Interviewer: The target is a DUF3168 domain-containing protein from Bacillaceae.

Target sequence: MTKLYDAQQAVFRCLKADNELRNSVTGVYDYVPDSTEFPYIVLGRVYSTPAPKTKTSEGETIEVTLDVWSTYKGKKETSDIVNLIKSALLSEEFEIDEADVIDQEIKSIEILEEDNELFHGTVVFEIILDME

Starting antibody Fv, numbered sequentially along its heavy (H:) and light (L:) chains: VH: DVQLQESGPSLVKPSQTLSLTCSVTGDSSTIGFLSWIRKFPGNRLEYMGYVNYYGGKFYNPSLKSRISITRDTSKNQYYLDLNSVTTEDTATYYCANFMLNYWGQGTLVTVSA VL: DIVLTQSPATLSVTPGNSVSLSCRASQSIEEDVHWYQQKSHESPRLLIKYSDFLESGIPSRFRGRGRGTRFRLSINSVETEDFGMYFCQQDLGQPYTFGGGTKLEIK

Backbone model:
């Protein structure tokens, strides 16, 4: 049984509960409502693979992608939000029901200018679980 | 730790512009967005809009053509201008951060001939 | 606009008893509801964020629940300091909106 949704929800609640982050974005979304104002965070790809070898349990590695969207001209707003996401995630000791969190880390961060001066930040966060 | 305080006139005549200032003291780097909210007689609250640190803005469509929210980063001050007021704009005006967990004390503005 | 309807408009209670306040949304707002207390001559005070997260410094006798369109704020063993107005607010979509409030008063 995968903990994919459980991990996604844990990350989602972590970001929404962080006051400094929430004061910096219009919202944190799984699905972005029509007419949502920038800047915002949306959950992107959520991905599960078998974890590295374990003795007796079914482990999984879960990657959660967080996408930041901003129309501020330049990378400053996007960069500041990405750093707040990083701080919120690293300060949280995640607990997933009926699983042990073995490790959690930021896998990558990227900031790109898209077309029309739209800036896109991506944070890839990884949680490694041991199931019991 | 942050403190917000509204200031401005308590009486404004109809058709004039209501102008208020929100002064921020303490750790202003945590404000992010600055919101204006008003409370009418009878306890109805209305979210008026915001300005964020990077210049992004939102105005409630009900106020769109009459409202302006601006900031002066050098003074840690935020401004609300509401044009063409009527007696229906009589309310207590608050500034608050975006999470609405830090509020100013509020200032009552009466619009009366 | 997303309309929040609070009921009852007024709730009279003897200190020590428990109460539950209702907030209903005109469309799903997921868990994006927040609860505020406002006492006479004071600014609103955030109690609960995102339906069930207790804000730091708020007594544990306050508890929120709900998801979608129906939300409640519970106060176990009401204390005299709890009397005042209570508002729900949504921030799923702009414009953000508030409920009409529930007045909690002494019986």

Designer: The structures and every change in binding are predictions, not measurements.

Interviewer: What happens with H:I31G and L:F53D?

Designer: That variant ranks lower than the start, which stays the parent. In CDR-L2, L:F53 rests against the target's R13 and A17, while aspartate holds neither, despite a charge that might suit arginine. H:I31 only grazes target N23, and glycine loses that too. The salt bridge from L:E31 to target K16 also goes. Lost packing is a plausible cause, though the swaps aren't separated.

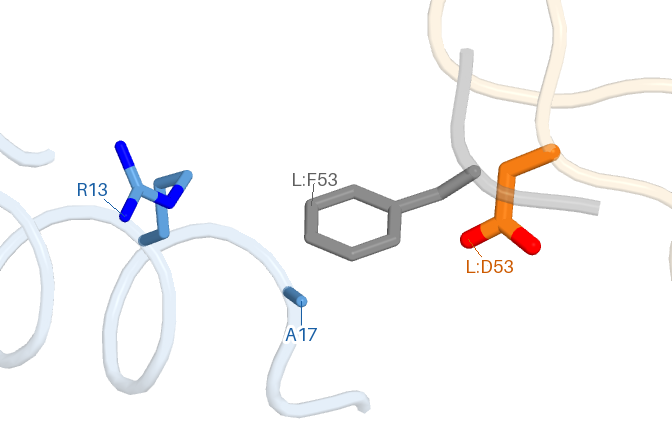
L:F53D beside target R13 and A17, with the old side chain gray, the new one orange and target residues blue. In every panel, a dashed line is a polar contact in that particular model; the text follows the consensus of the predictions, so the two can differ.

Interviewer: And L:D32Y with L:F53K?

Designer: They are predicted to impair binding. In CDR-L1, L:Y32 gives up the aspartate's salt bridge to target K16, instead lying against K16 and Y29 and hydrogen bonding to the V28 backbone. L:K53 hardly reaches target R13, and L:D52 loses its bridge to that arginine. Removing an acid and adding a base probably suits this positive patch poorly.

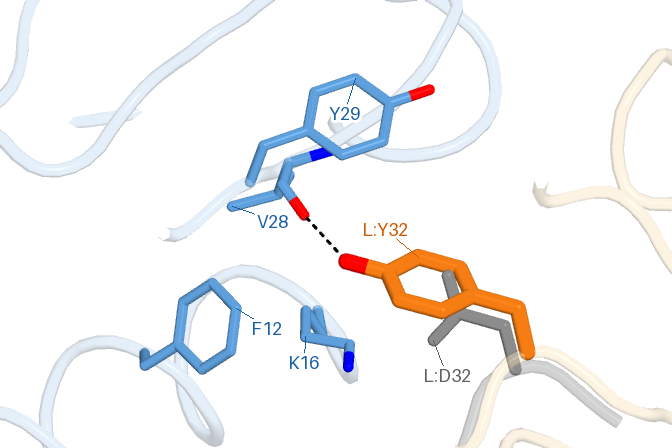
L:D32Y with target F12, K16, V28 and Y29.

Interviewer: How about H:I31L and L:E55I?

Designer: The modelled interface deteriorates. Leucine at H:31 is as marginal as isoleucine, and L:I55 loses the glutamate's faint contact with target N19. Nearby, the framework residue L:K49 loses its hydrogen bonds to target N19 and the A17 backbone, although L:Y50 gains one to the K16 backbone. The glutamate may help position that lysine.

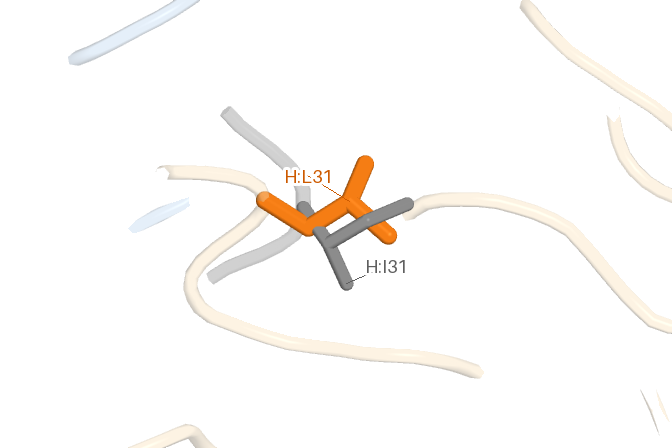
H:I31L, with no target residue near enough to be drawn.

Interviewer: What do H:F33T and H:M99Y do?

Designer: This variant ranks far lower, and no reliable bound structure emerges. In the parent, H:F33 of CDR-H1 covers target N23 through T26 as well as P39, while H:M99 of CDR-H3 sits against R22 and N23. Threonine may be too small for the first site, or tyrosine too bulky for the second.

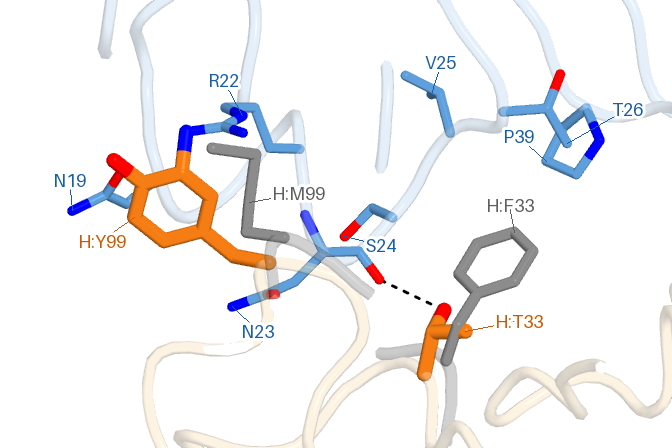
H:M99Y and H:F33T with target N19, R22, N23, S24, V25, T26 and P39.

Interviewer: Next, H:Y50L and L:F53Q?

Designer: They are predicted to diminish binding sharply, leaving the docking uncertain. L:F53 again loses its ring, and H:Y50 in CDR-H2 had only brushed target T26, E37 and F38. Those contacts don't explain so large a drop.

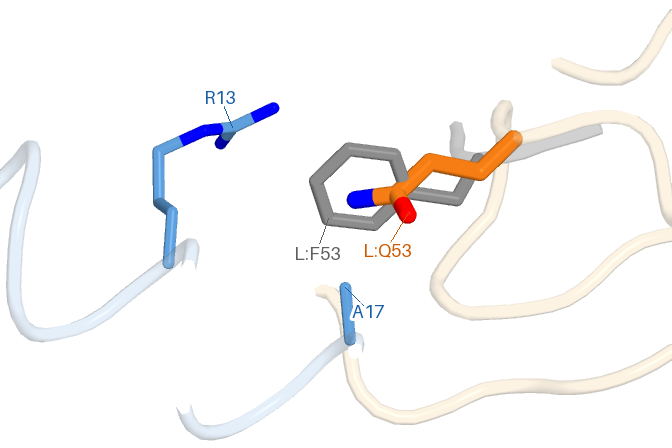
L:F53Q with target R13 and A17.

Interviewer: What about H:M99A with L:D91N?

Designer: The pair is predicted to improve binding and becomes the parent. H:A99 still fits against target R22 and N23, with its backbone hydrogen bond now going to R22. In CDR-L3, L:N91 gives up the aspartate's salt bridge to R22. L:D32 also loses its bridge to target K16, and L:K49 settles against R22 despite their like charges. Alanine may allow a closer fit, but the contacts don't readily explain the gain.

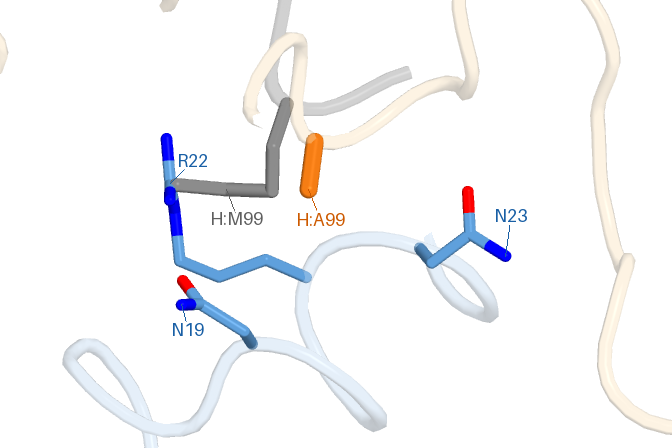
H:M99A with target N19, R22 and N23.

Interviewer: On that parent, H:F98R and L:F53I?

Designer: Predicted binding is about the same, so neither is kept. H:R98 preserves the phenylalanine's contacts with target N23 and T26 and adds hydrogen bonds to the backbone of R22, V25 and T26. L:I53 covers target R13 and A17 as the ring did. The added bonds may only repay the cost of taking a charge out of water.

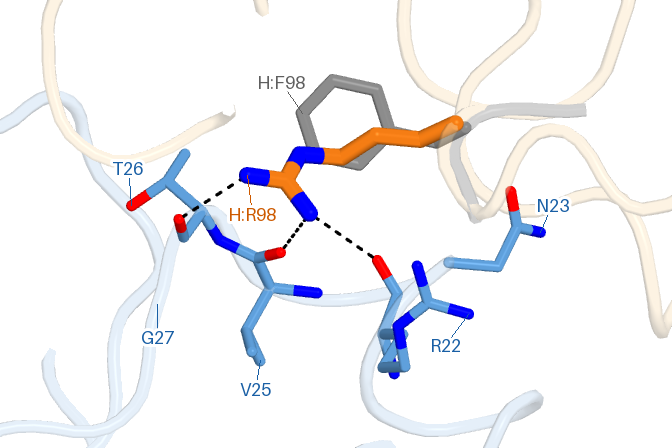
H:F98R with target R22, N23, V25, T26 and G27.

Interviewer: How do H:T30N and H:N97L fare?

Designer: The modelled interface improves, and both carry forward. H:T30 only skimmed target E20 and N23, and asparagine makes no lasting contact. H:L97 lies against N23 as its predecessor did, while H:N101 and the H:A99 backbone gain hydrogen bonds to N23. Leucine may settle CDR-H3 around that residue, though I can't credit it alone.

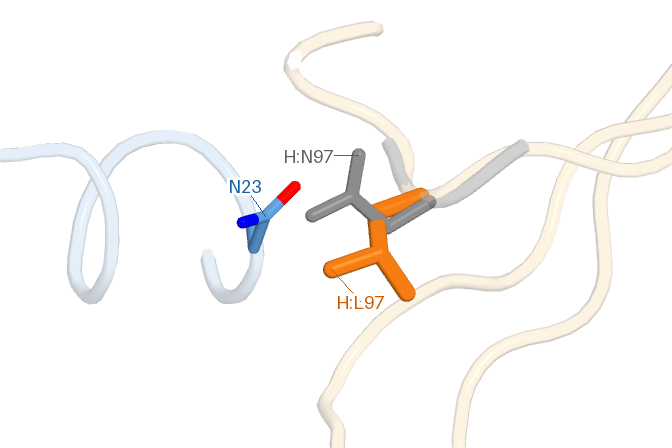
H:N97L with target N23.

Interviewer: And H:F33Y together with H:A99Y?

Designer: That ranks far below the parent, with no dependable binding geometry. H:F33 had been nestled against target S24, V25, T26 and P39, where an added hydroxyl may not fit. H:A99 had its backbone bonded to target R22 and N23, which a large ring could prevent. Both variants with H:Y99 fare badly, but both also alter H:F33.

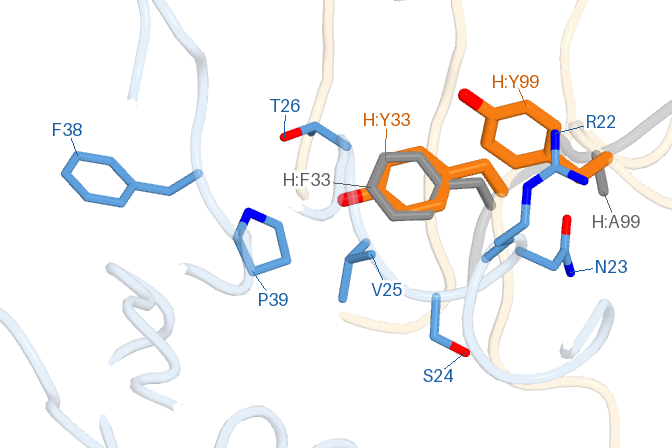
H:F33Y and H:A99Y with target R22, N23, S24, V25, T26, F38 and P39.

Interviewer: What comes of H:Y50R and H:Y54I?

Designer: They are predicted to impair binding. Arginine at H:50 stays as peripheral as tyrosine. In CDR-H2, H:Y54 lies against target Y72, K76 and E77 and hydrogen bonds to D80. Isoleucine keeps Y72 and E77 but loses the rest, being shorter and lacking a hydroxyl, which probably contributes. H:F33 also slips off target V25 and T26.

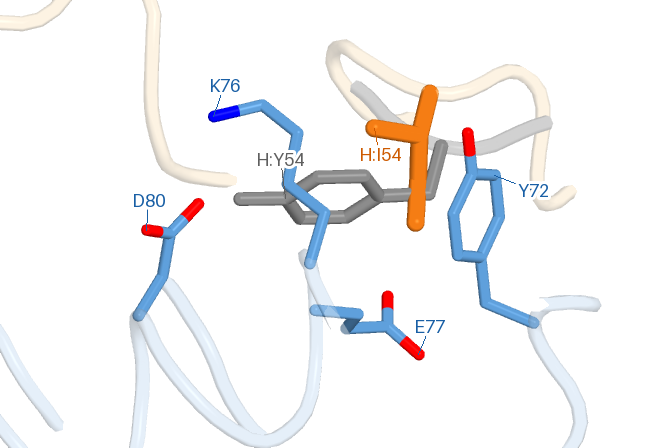
H:Y54I with target Y72, K76, E77 and D80.

Interviewer: What about H:N52S with L:F53I?

Designer: The variant ranks about level, and the parent stays. The shorter serine loses H:N52's hydrogen bond to target E77, and H:F33 loses touch with V25, while L:I53 again covers R13 and A17. That bond to E77 looks dispensable.

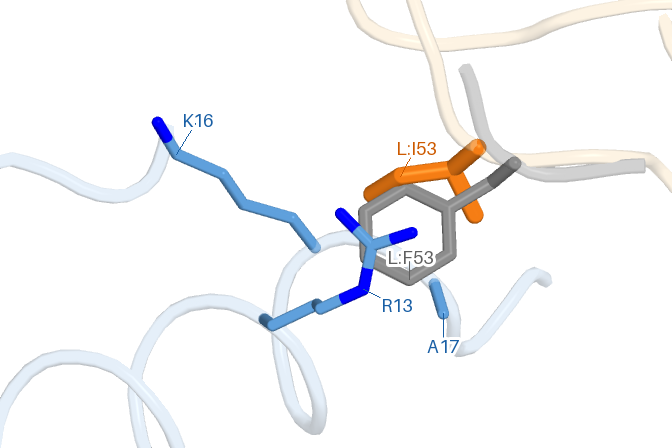
L:F53I with target R13, K16 and A17.

Interviewer: And H:F98R with L:F53I, now that the parent carries H:L97?

Designer: Predicted binding is again essentially unchanged, and neither is adopted. H:R98 adds hydrogen bonds to the backbone of target R22 and T26, but H:N101 loses its bond to N23, perhaps offsetting them. L:I53 keeps the phenylalanine's contacts.

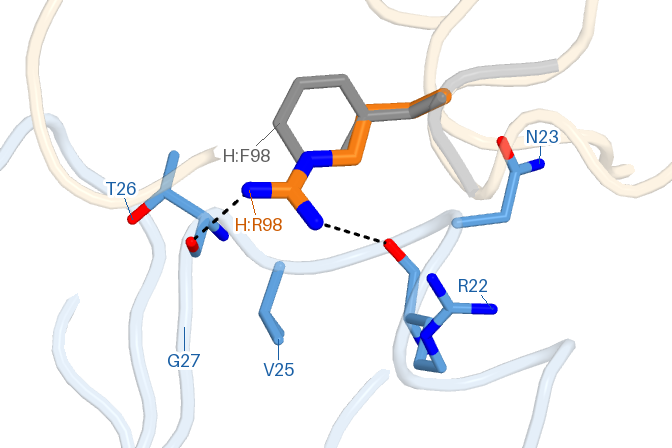
H:F98R with target R22, N23, V25, T26 and G27.

Interviewer: What do H:G32P and L:E31R do?

Designer: They are predicted to boost binding, giving a new parent. Proline presses against target S24, which glycine hardly reached, and may stiffen CDR-H1. L:R31 loses the glutamate's salt bridge to target K16 and sits near the like-charged R13. However, L:D32 regains its bridge to K16, and L:Y50 now leans on R13. The hydrogen bonds from H:F33 to target N23 and H:N52 to E77 disappear. With such mixed changes, either swap could be responsible.

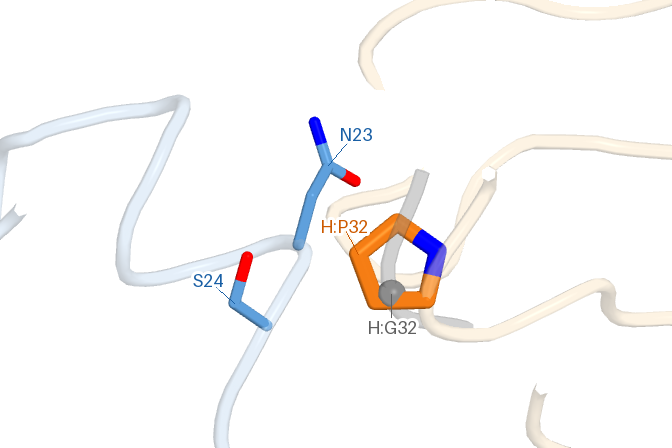
H:G32P with target N23 and S24.

Interviewer: And H:F33H with L:Y50S?

Designer: The modelled interface deteriorates greatly, so both are dropped. Histidine keeps target S24 and hydrogen bonds to the N23 backbone, but lets go of V25, T26 and P39. L:S50 bonds to the backbone of target K16, without the tyrosine's packing against R13 and K16. New hydrogen bonds apparently can't replace those broad ring contacts.

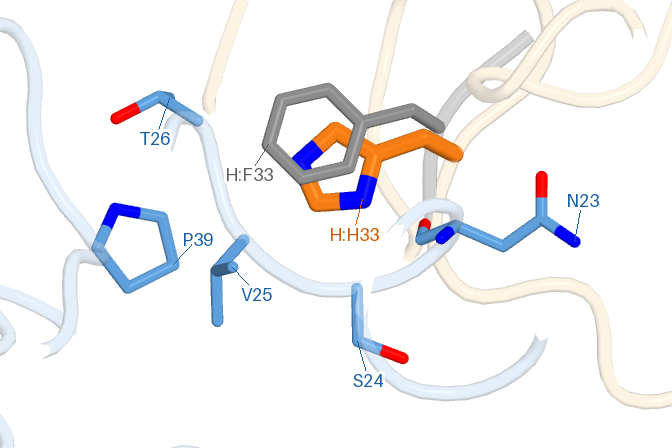
H:F33H with target N23, S24, V25, T26 and P39.

Interviewer: Which design is best overall?

Designer: The one carrying H:T30N, H:G32P, H:N97L, H:M99A, L:E31R and L:D91N. It ranks far higher than the start, and its interface is predicted with confidence.

Its sequence: VH: DVQLQESGPSLVKPSQTLSLTCSVTGDSSNIPFLSWIRKFPGNRLEYMGYVNYYGGKFYNPSLKSRISITRDTSKNQYYLDLNSVTTEDTATYYCALFALNYWGQGTLVTVSA VL: DIVLTQSPATLSVTPGNSVSLSCRASQSIERDVHWYQQKSHESPRLLIKYSDFLESGIPSRFRGRGRGTRFRLSINSVETEDFGMYFCQQNLGQPYTFGGGTKLEIK

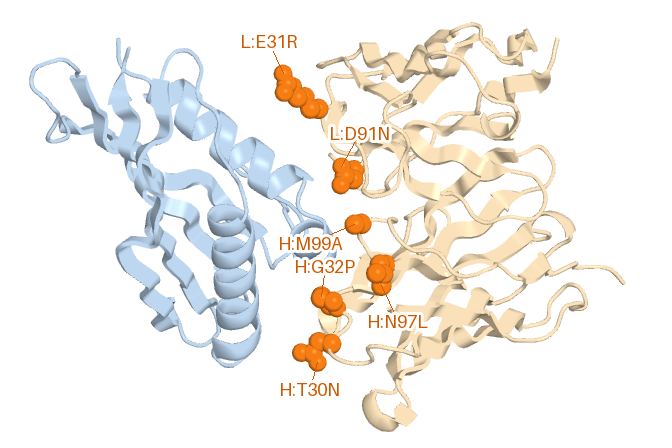
The whole final complex, with the target pale blue, the binder pale orange and side chains that differ from the start as orange spheres.

Interviewer: What does this target want from a binder?

Designer: The predictions favor a close fit around target R22 through T26, though the swaps come in pairs, so single preferences are inferences. H:F33 supplies a nonpolar ring against S24, V25, T26 and P39, with proline beside it at H:32. CDR-H3 grips R22 and N23 through leucine at H:97, the backbone of H:F98 and a small H:A99, and a hydrogen bond from H:N101. H:Y54 offers both a ring for target Y72 and E77 and a hydroxyl for D80.

At the target's R13, K16 and A17, they favor acids at L:32 and L:52, tyrosine at L:50 and a hydrophobic side chain at L:53, either phenylalanine or isoleucine. L:K49 and L:E55 hydrogen bond to target N19.

They argue against replacing H:F33 or H:Y50, putting tyrosine at H:99, or making L:53 polar or charged. Extra polar contacts alone are a poor guide: the variants with H:R98 gain nothing, while the best design does without the original salt bridges at L:31 and L:91.